Substitutions in a nanobody against a polyhydroxyalkanoic acid system protein

The target was a polyhydroxyalkanoic acid system protein from the Bacteroidota/Chlorobiota group: MRIELTHDLEKEKGTACAEKIFKQLSDEYKDEFSDLEQETNGNIINFSFKIRGMHVKGNITVNNKNVVIDSKLPFAARMFQGMIETKIKENAEKMISECK

The starting nanobody, numbered sequentially along its chain, was: QVQLQESGGGLVQAGGSLRLSCAASGSGLSFVLWGWYRQAPGKQRELVAVIFLLFVKYADSVKGRFTISRDNAKNTVYLQMDSLRPEDTAVYYCNAQPDDASGFQYWGQGTQVTVSS

In silico complex, binder last:
Amino acid sequence: MRIELTHDLEKEKGTACAEKIFKQLSDEYKDEFSDLEQETNGNIINFSFKIRGMHVKGNITVNNKNVVIDSKLPFAARMFQGMIETKIKENAEKMISECK
Amino acid sequence: QVQLQESGGGLVQAGGSLRLSCAASGSGLSFVLWGWYRQAPGKQRELVAVIFLLFVKYADSVKGRFTISRDNAKNTVYLQMDSLRPEDTAVYYCNAQPDDASGFQYWGQGTQVTVSS
């Protein structure tokens, strides 16, 4: 699954914003998440966690004009990929607008 | 060894209700997608309902009448079937898919639902 969002922030500020958003999501949905791990390497945030029995891993790449979210979903999720992408985009766009 | 066991089928009059259950046992696996399928005599098995995280999908023929739900603590999926019609008569199968890339699916043995007019 690959999701691309545009932003007008500088790469460093965008990276700090992405980390803040990820932390806010993990705190807001802490009863839904377990085993959260995060490692930031420059402009790339690698993550993994469990949600409702599903193991999710991927990365967030923050560029000067966009953010790219890449995540490997289990095969079962293919039936719902469009719905998942829409939900992620909606939440991410809201949070990016608040990060400024 | 993973086993899926359906229950709750039976004979019911049109307009009636049934609740199907499917429990997974022998679980060394974490299931992330649960579904109900049905097969009427002489027809292909068709999707009825699936649930994945917060997302659900229904066949058009059952929307508004059937509700799928899950209980993670019991490793169980349910299908509430309301306003049953003779056309809903079929063997109903439970399906579960684990959290992996293999695409392997586990199937139950099926439970008969018969709706009389």

All structures were computed, so every effect on binding is a prediction rather than a measurement.

The nanobody variant S30->R/V50->T/F55->Y was predicted to impair binding, leaving the starting design as the baseline. In CDR2, V50 had rested against target M79 and F80, and F55 against target F80, M83, I84 and K87. Adding hydroxyl groups to this largely nonpolar patch may have been costly, as may replacing S30, which hydrogen-bonded to the backbone of target G53. The variant could not be placed reliably, so its contacts were unknown.

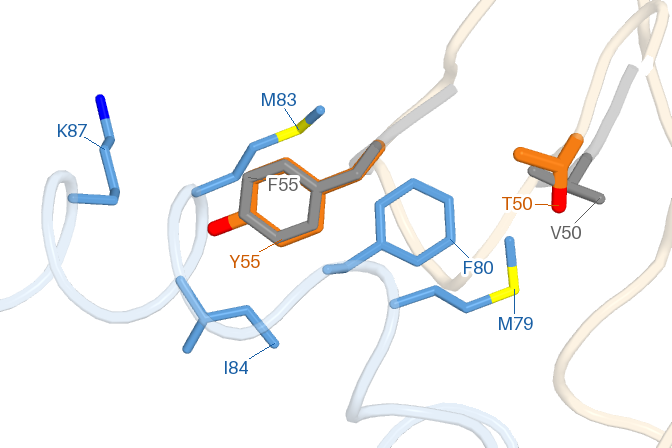
F55->Y and V50->T, with old side chains gray and new ones orange, beside target M79, F80, M83, I84 and K87 in blue. In every panel, a dashed line is a polar contact in that particular model; the text goes by what most predictions agree on, which may be fewer bonds.

S30->E/F52->L/G103->P was predicted to improve binding and became the baseline. In CDR1, E30 exchanged the serine's hydrogen bond for a salt bridge to target K50 while still touching G53. In CDR3, P103 lay against target F75, which glycine had only grazed. The smaller L52 kept target A77 and F80 but lost M54 and I84. The added charge pair and ring contact may have outweighed that loss.

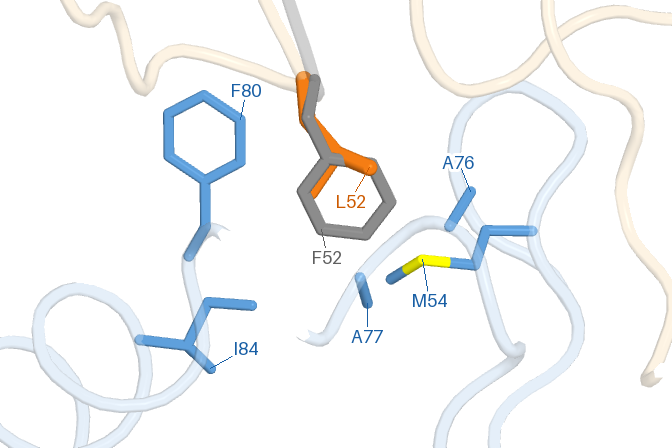
F52->L beside target M54, A76, A77, F80 and I84.

Predicted binding was impaired by L52->W/L54->W/D100->Y. No dependable complex emerged, but tryptophan may have been too bulky for the place L52 occupied beside target A77 and F80. L54 had only brushed target R52, and D100 had shared a backbone-to-backbone hydrogen bond with target F75.

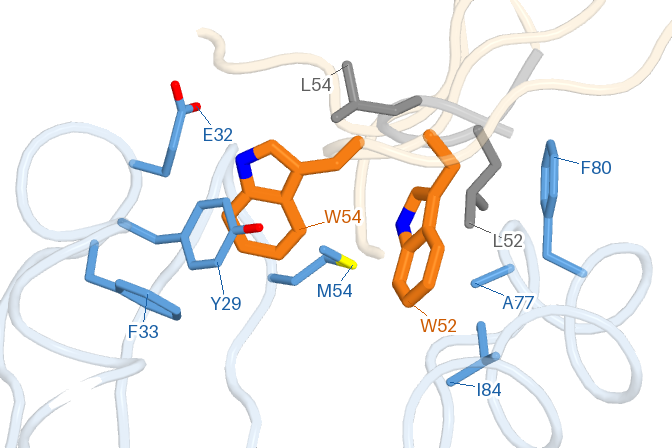
L52->W and L54->W with target Y29, E32, F33, M54, A77, F80 and I84.

The pair L33->N/F55->Y was predicted to impair binding severely. Both original residues touched target F80, and L33 also met target A76. The new contacts were uncertain, but burying an amide and a hydroxyl there would plausibly cost hydrogen bonds to water without replacing them.

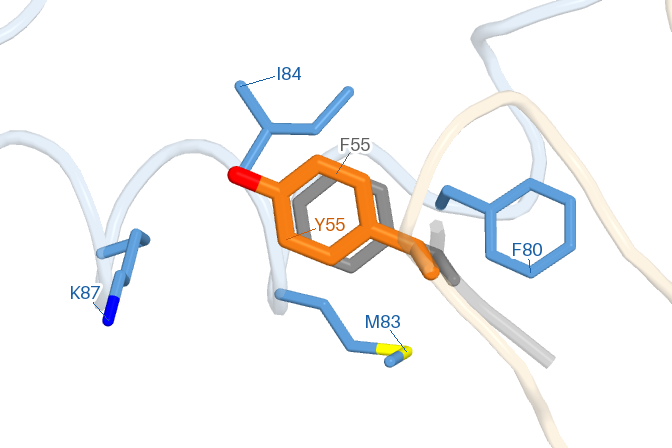
F55->Y beside target F80, M83, I84 and K87.

Within CDR3, P98->N/D100->Y/P103->L was predicted to impair binding. P98 had skimmed target A76, while D100 and P103 engaged target F75. Proline restricts the backbone, so removing two might have loosened the loop, although the model was too uncertain to show this.

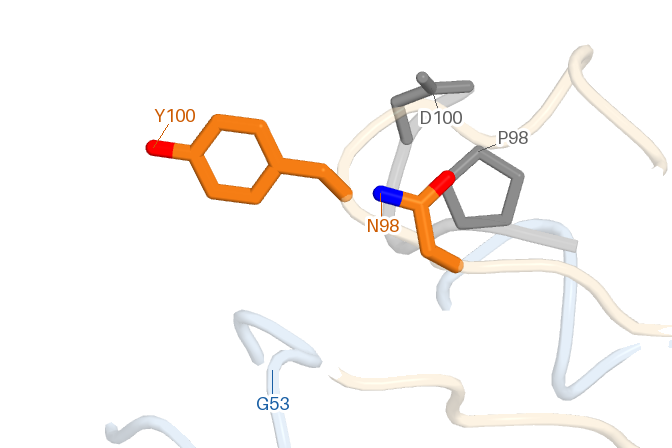
D100->Y and P98->N with target G53.

V50->L/P103->A left predicted binding essentially unchanged and was not retained. L50 touched target M79 and F80 as valine had, suggesting room for a slightly larger aliphatic group. A103 lost the proline's contact with target F75; nanobody D99 also lost target M54, and D100 its backbone bond to F75. The contacts did not explain why these losses cost so little.

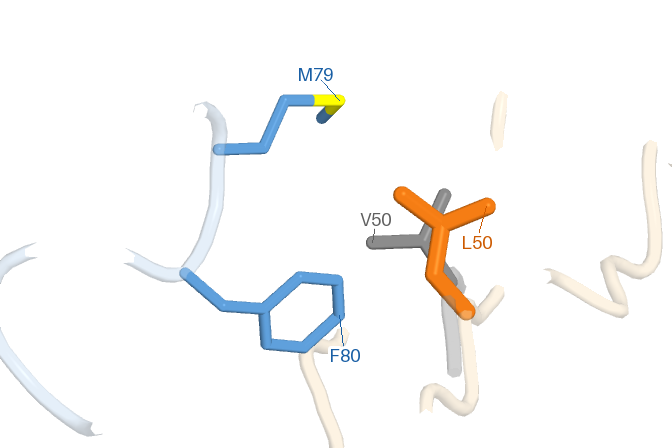
V50->L beside target M79 and F80.

With F31->W/F55->L/D100->N, the prediction was impaired binding. F31 had been marginal to target R52, and D100 had bonded through its backbone, whereas F55 spanned target F80, M83, I84 and K87. Leucine may have covered that surface less well than a broad aromatic ring, but no trustworthy placement was available to confirm it.

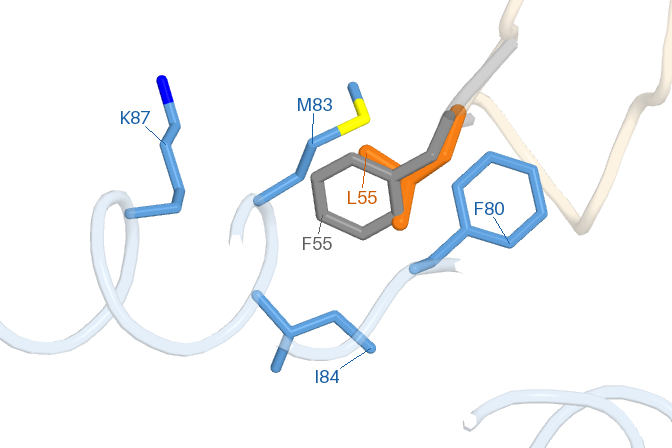
F55->L beside target F80, M83, I84 and K87.

L33->M/L52->I/P103->V was predicted to impair binding greatly. The two leucines had shared target F80, and P103 had met target F75; their replacements could not be located with confidence. All three substitutions preserved nonpolar character, which suggested that shape and branching mattered as well as hydrophobicity.

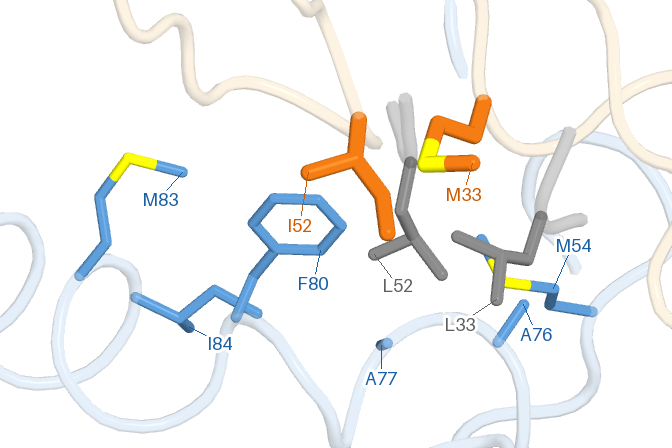
L52->I and L33->M with target M54, A76, A77, F80, M83 and I84.

F31->I/W34->M/F104->R was predicted to improve binding and was carried forward as the baseline. Position 31 still only brushed target R52, and positions 34 and 104 made no lasting target contact before or after. Nanobody L47 newly reached target M79, hinting at an indirect adjustment, but contacts at the substituted sites did not account for the gain.

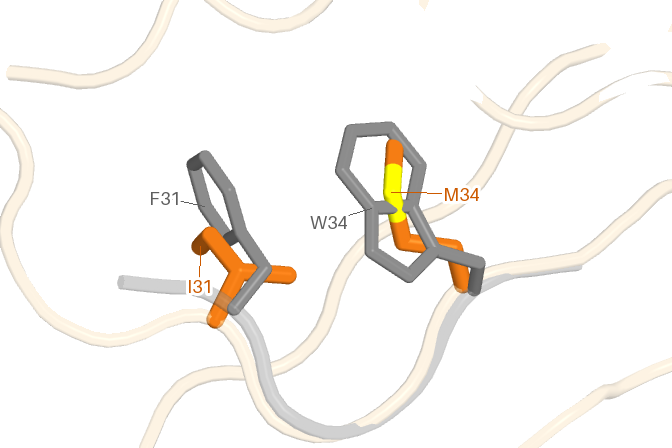
F31->I and W34->M, with no target residue close enough to be drawn.

For L33->N/I51->L/L52->R, a large impairment of binding was predicted. I51 had scarcely met target F80, but L33 and L52 had together covered target A76, A77 and F80. An amide and a charged group probably suited this nonpolar surface poorly, although their arrangement remained unresolved.

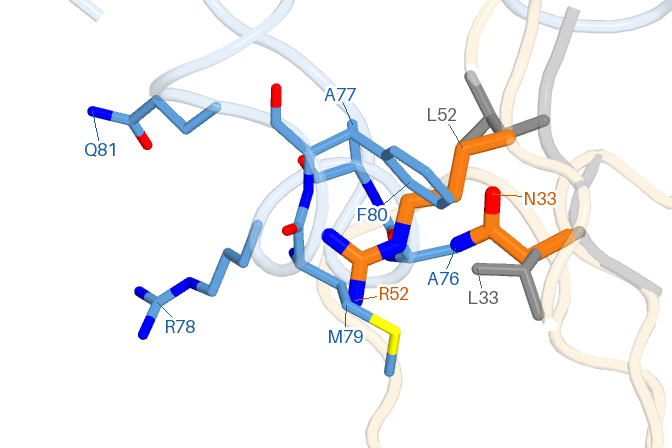
L52->R and L33->N, laid onto the baseline's pose, with target A76, A77, R78, M79, F80 and Q81.

The combination L52->G/F55->I/D100->S was predicted to impair binding sharply. It removed the side chain that met target A77 and F80 and shrank the one that extended from F80 to K87. No reliable complex resulted, but lost hydrophobic coverage seemed a likelier cause than the change at D100, whose bond had used the backbone.

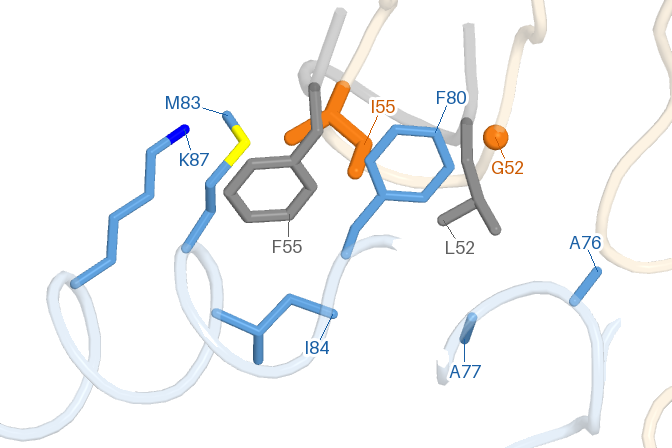
F55->I and L52->G with target A76, A77, F80, M83, I84 and K87.

I31->T/D100->T/S102->F was predicted to be about neutral for binding, and the baseline stood. T100 preserved the backbone hydrogen bond to target F75, which therefore did not require aspartate. T31 lost a faint contact with target R52, and F102, despite its ring, grazed target F75 just as serine had.

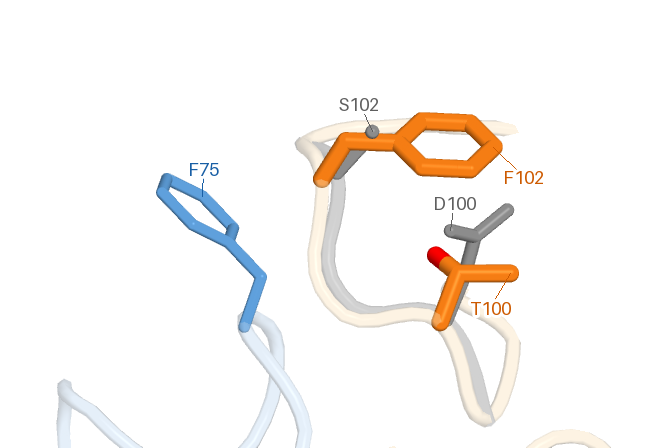
D100->T and S102->F beside target F75.

Predicted binding improved with V32->A/P98->I, which became the baseline. The smaller A32 still reached target M54, while I98 gave up the proline's slight contacts with target P74 and A76. Elsewhere, nanobody E30 gained target R52 and L33 gained target M79, whereas L53 and D99 lost target M54 and Q97 eased away from target A76. Framework R70 also approached target R52, a potentially repulsive pairing. The interface appeared to have resettled, with no single contact explaining the gain.

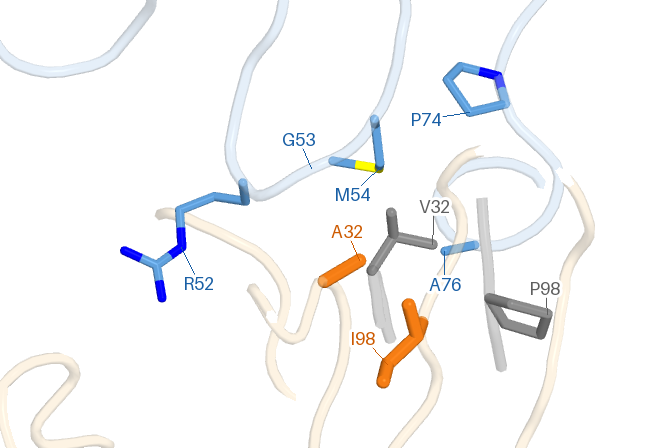
V32->A and P98->I with target R52, G53, M54, P74 and A76.

A32->W/F55->V/Q97->Y was predicted to impair binding heavily. Large rings at positions 32 and 97 may have crowded target M54 and A76, while valine probably could not span target F80 to K87 as F55 had. Without a credible placement, these possibilities could not be separated.

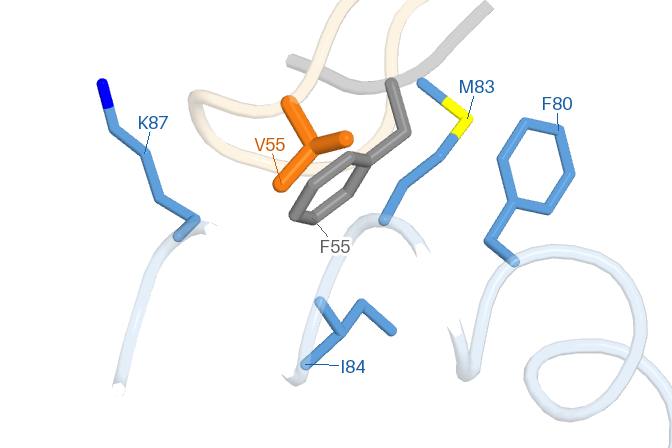
F55->V beside target F80, M83, I84 and K87.

V56->K/Q97->L/S102->Y was predicted to improve binding and was adopted as the baseline. Where glutamine had hardly reached target A76, L97 lay against both F75 and A76, a nonpolar match that plausibly contributed. Position 56 stayed peripheral to target F80 and M83, position 102 still lacked a persistent contact, and nanobody L33 lost target M79.

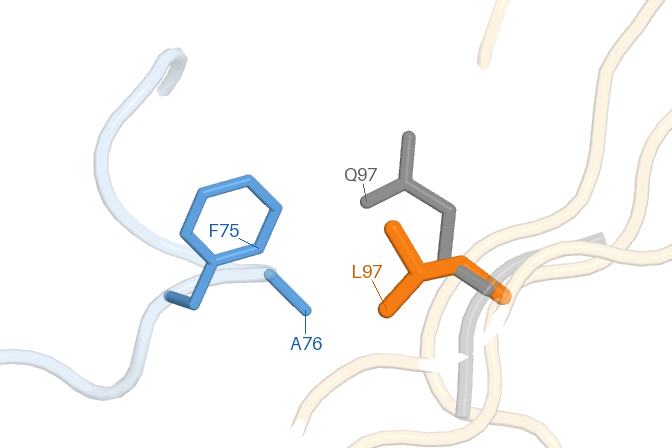
Q97->L beside target F75 and A76.

F55->Y/K56->R/D99->E was predicted to impair binding and was set aside. The longer E99 kept hydrogen bonds to the backbone of target F75 and A76, and its packing shifted from A76 to target M54, P74 and F75. Nanobody L52 and L53 gained target A76 and M54, respectively, and R56 remained peripheral. Y55 kept target F80, M83 and I84 but lost K87. That loss, or the cost of burying polar groups, may have outweighed the added contacts.

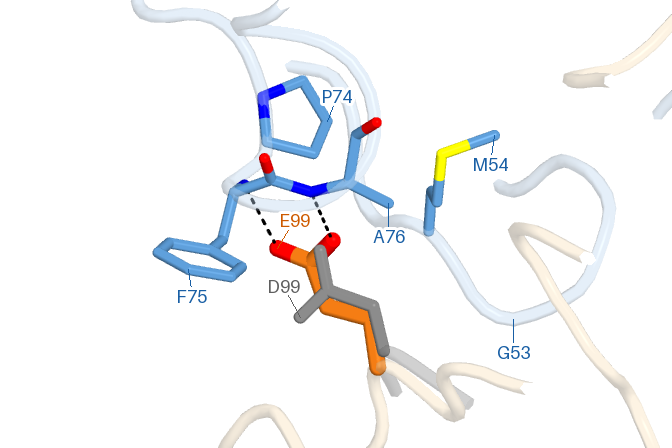
D99->E with target G53, M54, P74, F75 and A76.

The best design combined S30->E/F31->I/V32->A/W34->M/F52->L/V56->K/Q97->L/P98->I/S102->Y/G103->P/F104->R and was predicted to bind far better than the starting nanobody: QVQLQESGGGLVQAGGSLRLSCAASGSGLEIALMGWYRQAPGKQRELVAVILLLFKKYADSVKGRFTISRDNAKNTVYLQMDSLRPEDTAVYYCNALIDDAYPRQYWGQGTQVTVSS

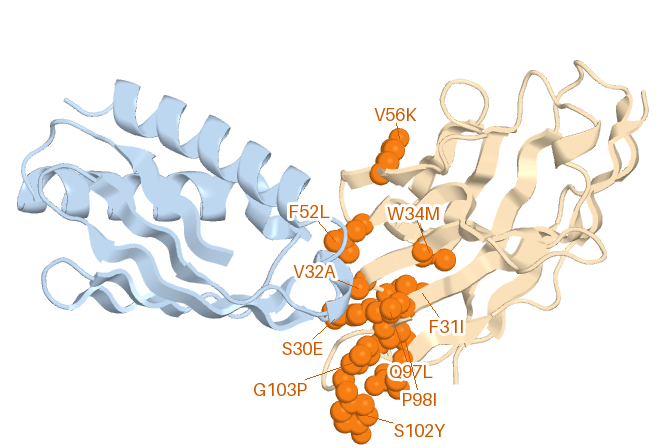
The final complex, with the target pale blue, the nanobody pale orange and side chains that differ from the start as orange spheres.

The predictions favored closely fitted nonpolar side chains around target F80, supplied in the confidently modeled final interface by nanobody L33, V50, L52 and F55. Beside them, nanobody K57 lay along target F80 and M83 and hydrogen-bonded to the backbone of M79. At target F75 and A76, the favored arrangement paired nonpolar L97 and P103 with D99, which bonded to the target backbone. Around target I51 to M54, it comprised an acidic E30, a small A32 and an aliphatic L53. Nanobody D100 bonded through its own backbone, finally to target H55.

The predictions argued against replacing nanobody L33 or F55, even with similar residues, and against very bulky, charged, beta-branched or absent side chains at position 52. Because substitutions always came in groups, these preferences were inferred from patterns across variants. The most consistent was to avoid adding polar groups to, or removing coverage from, the surface around target F80.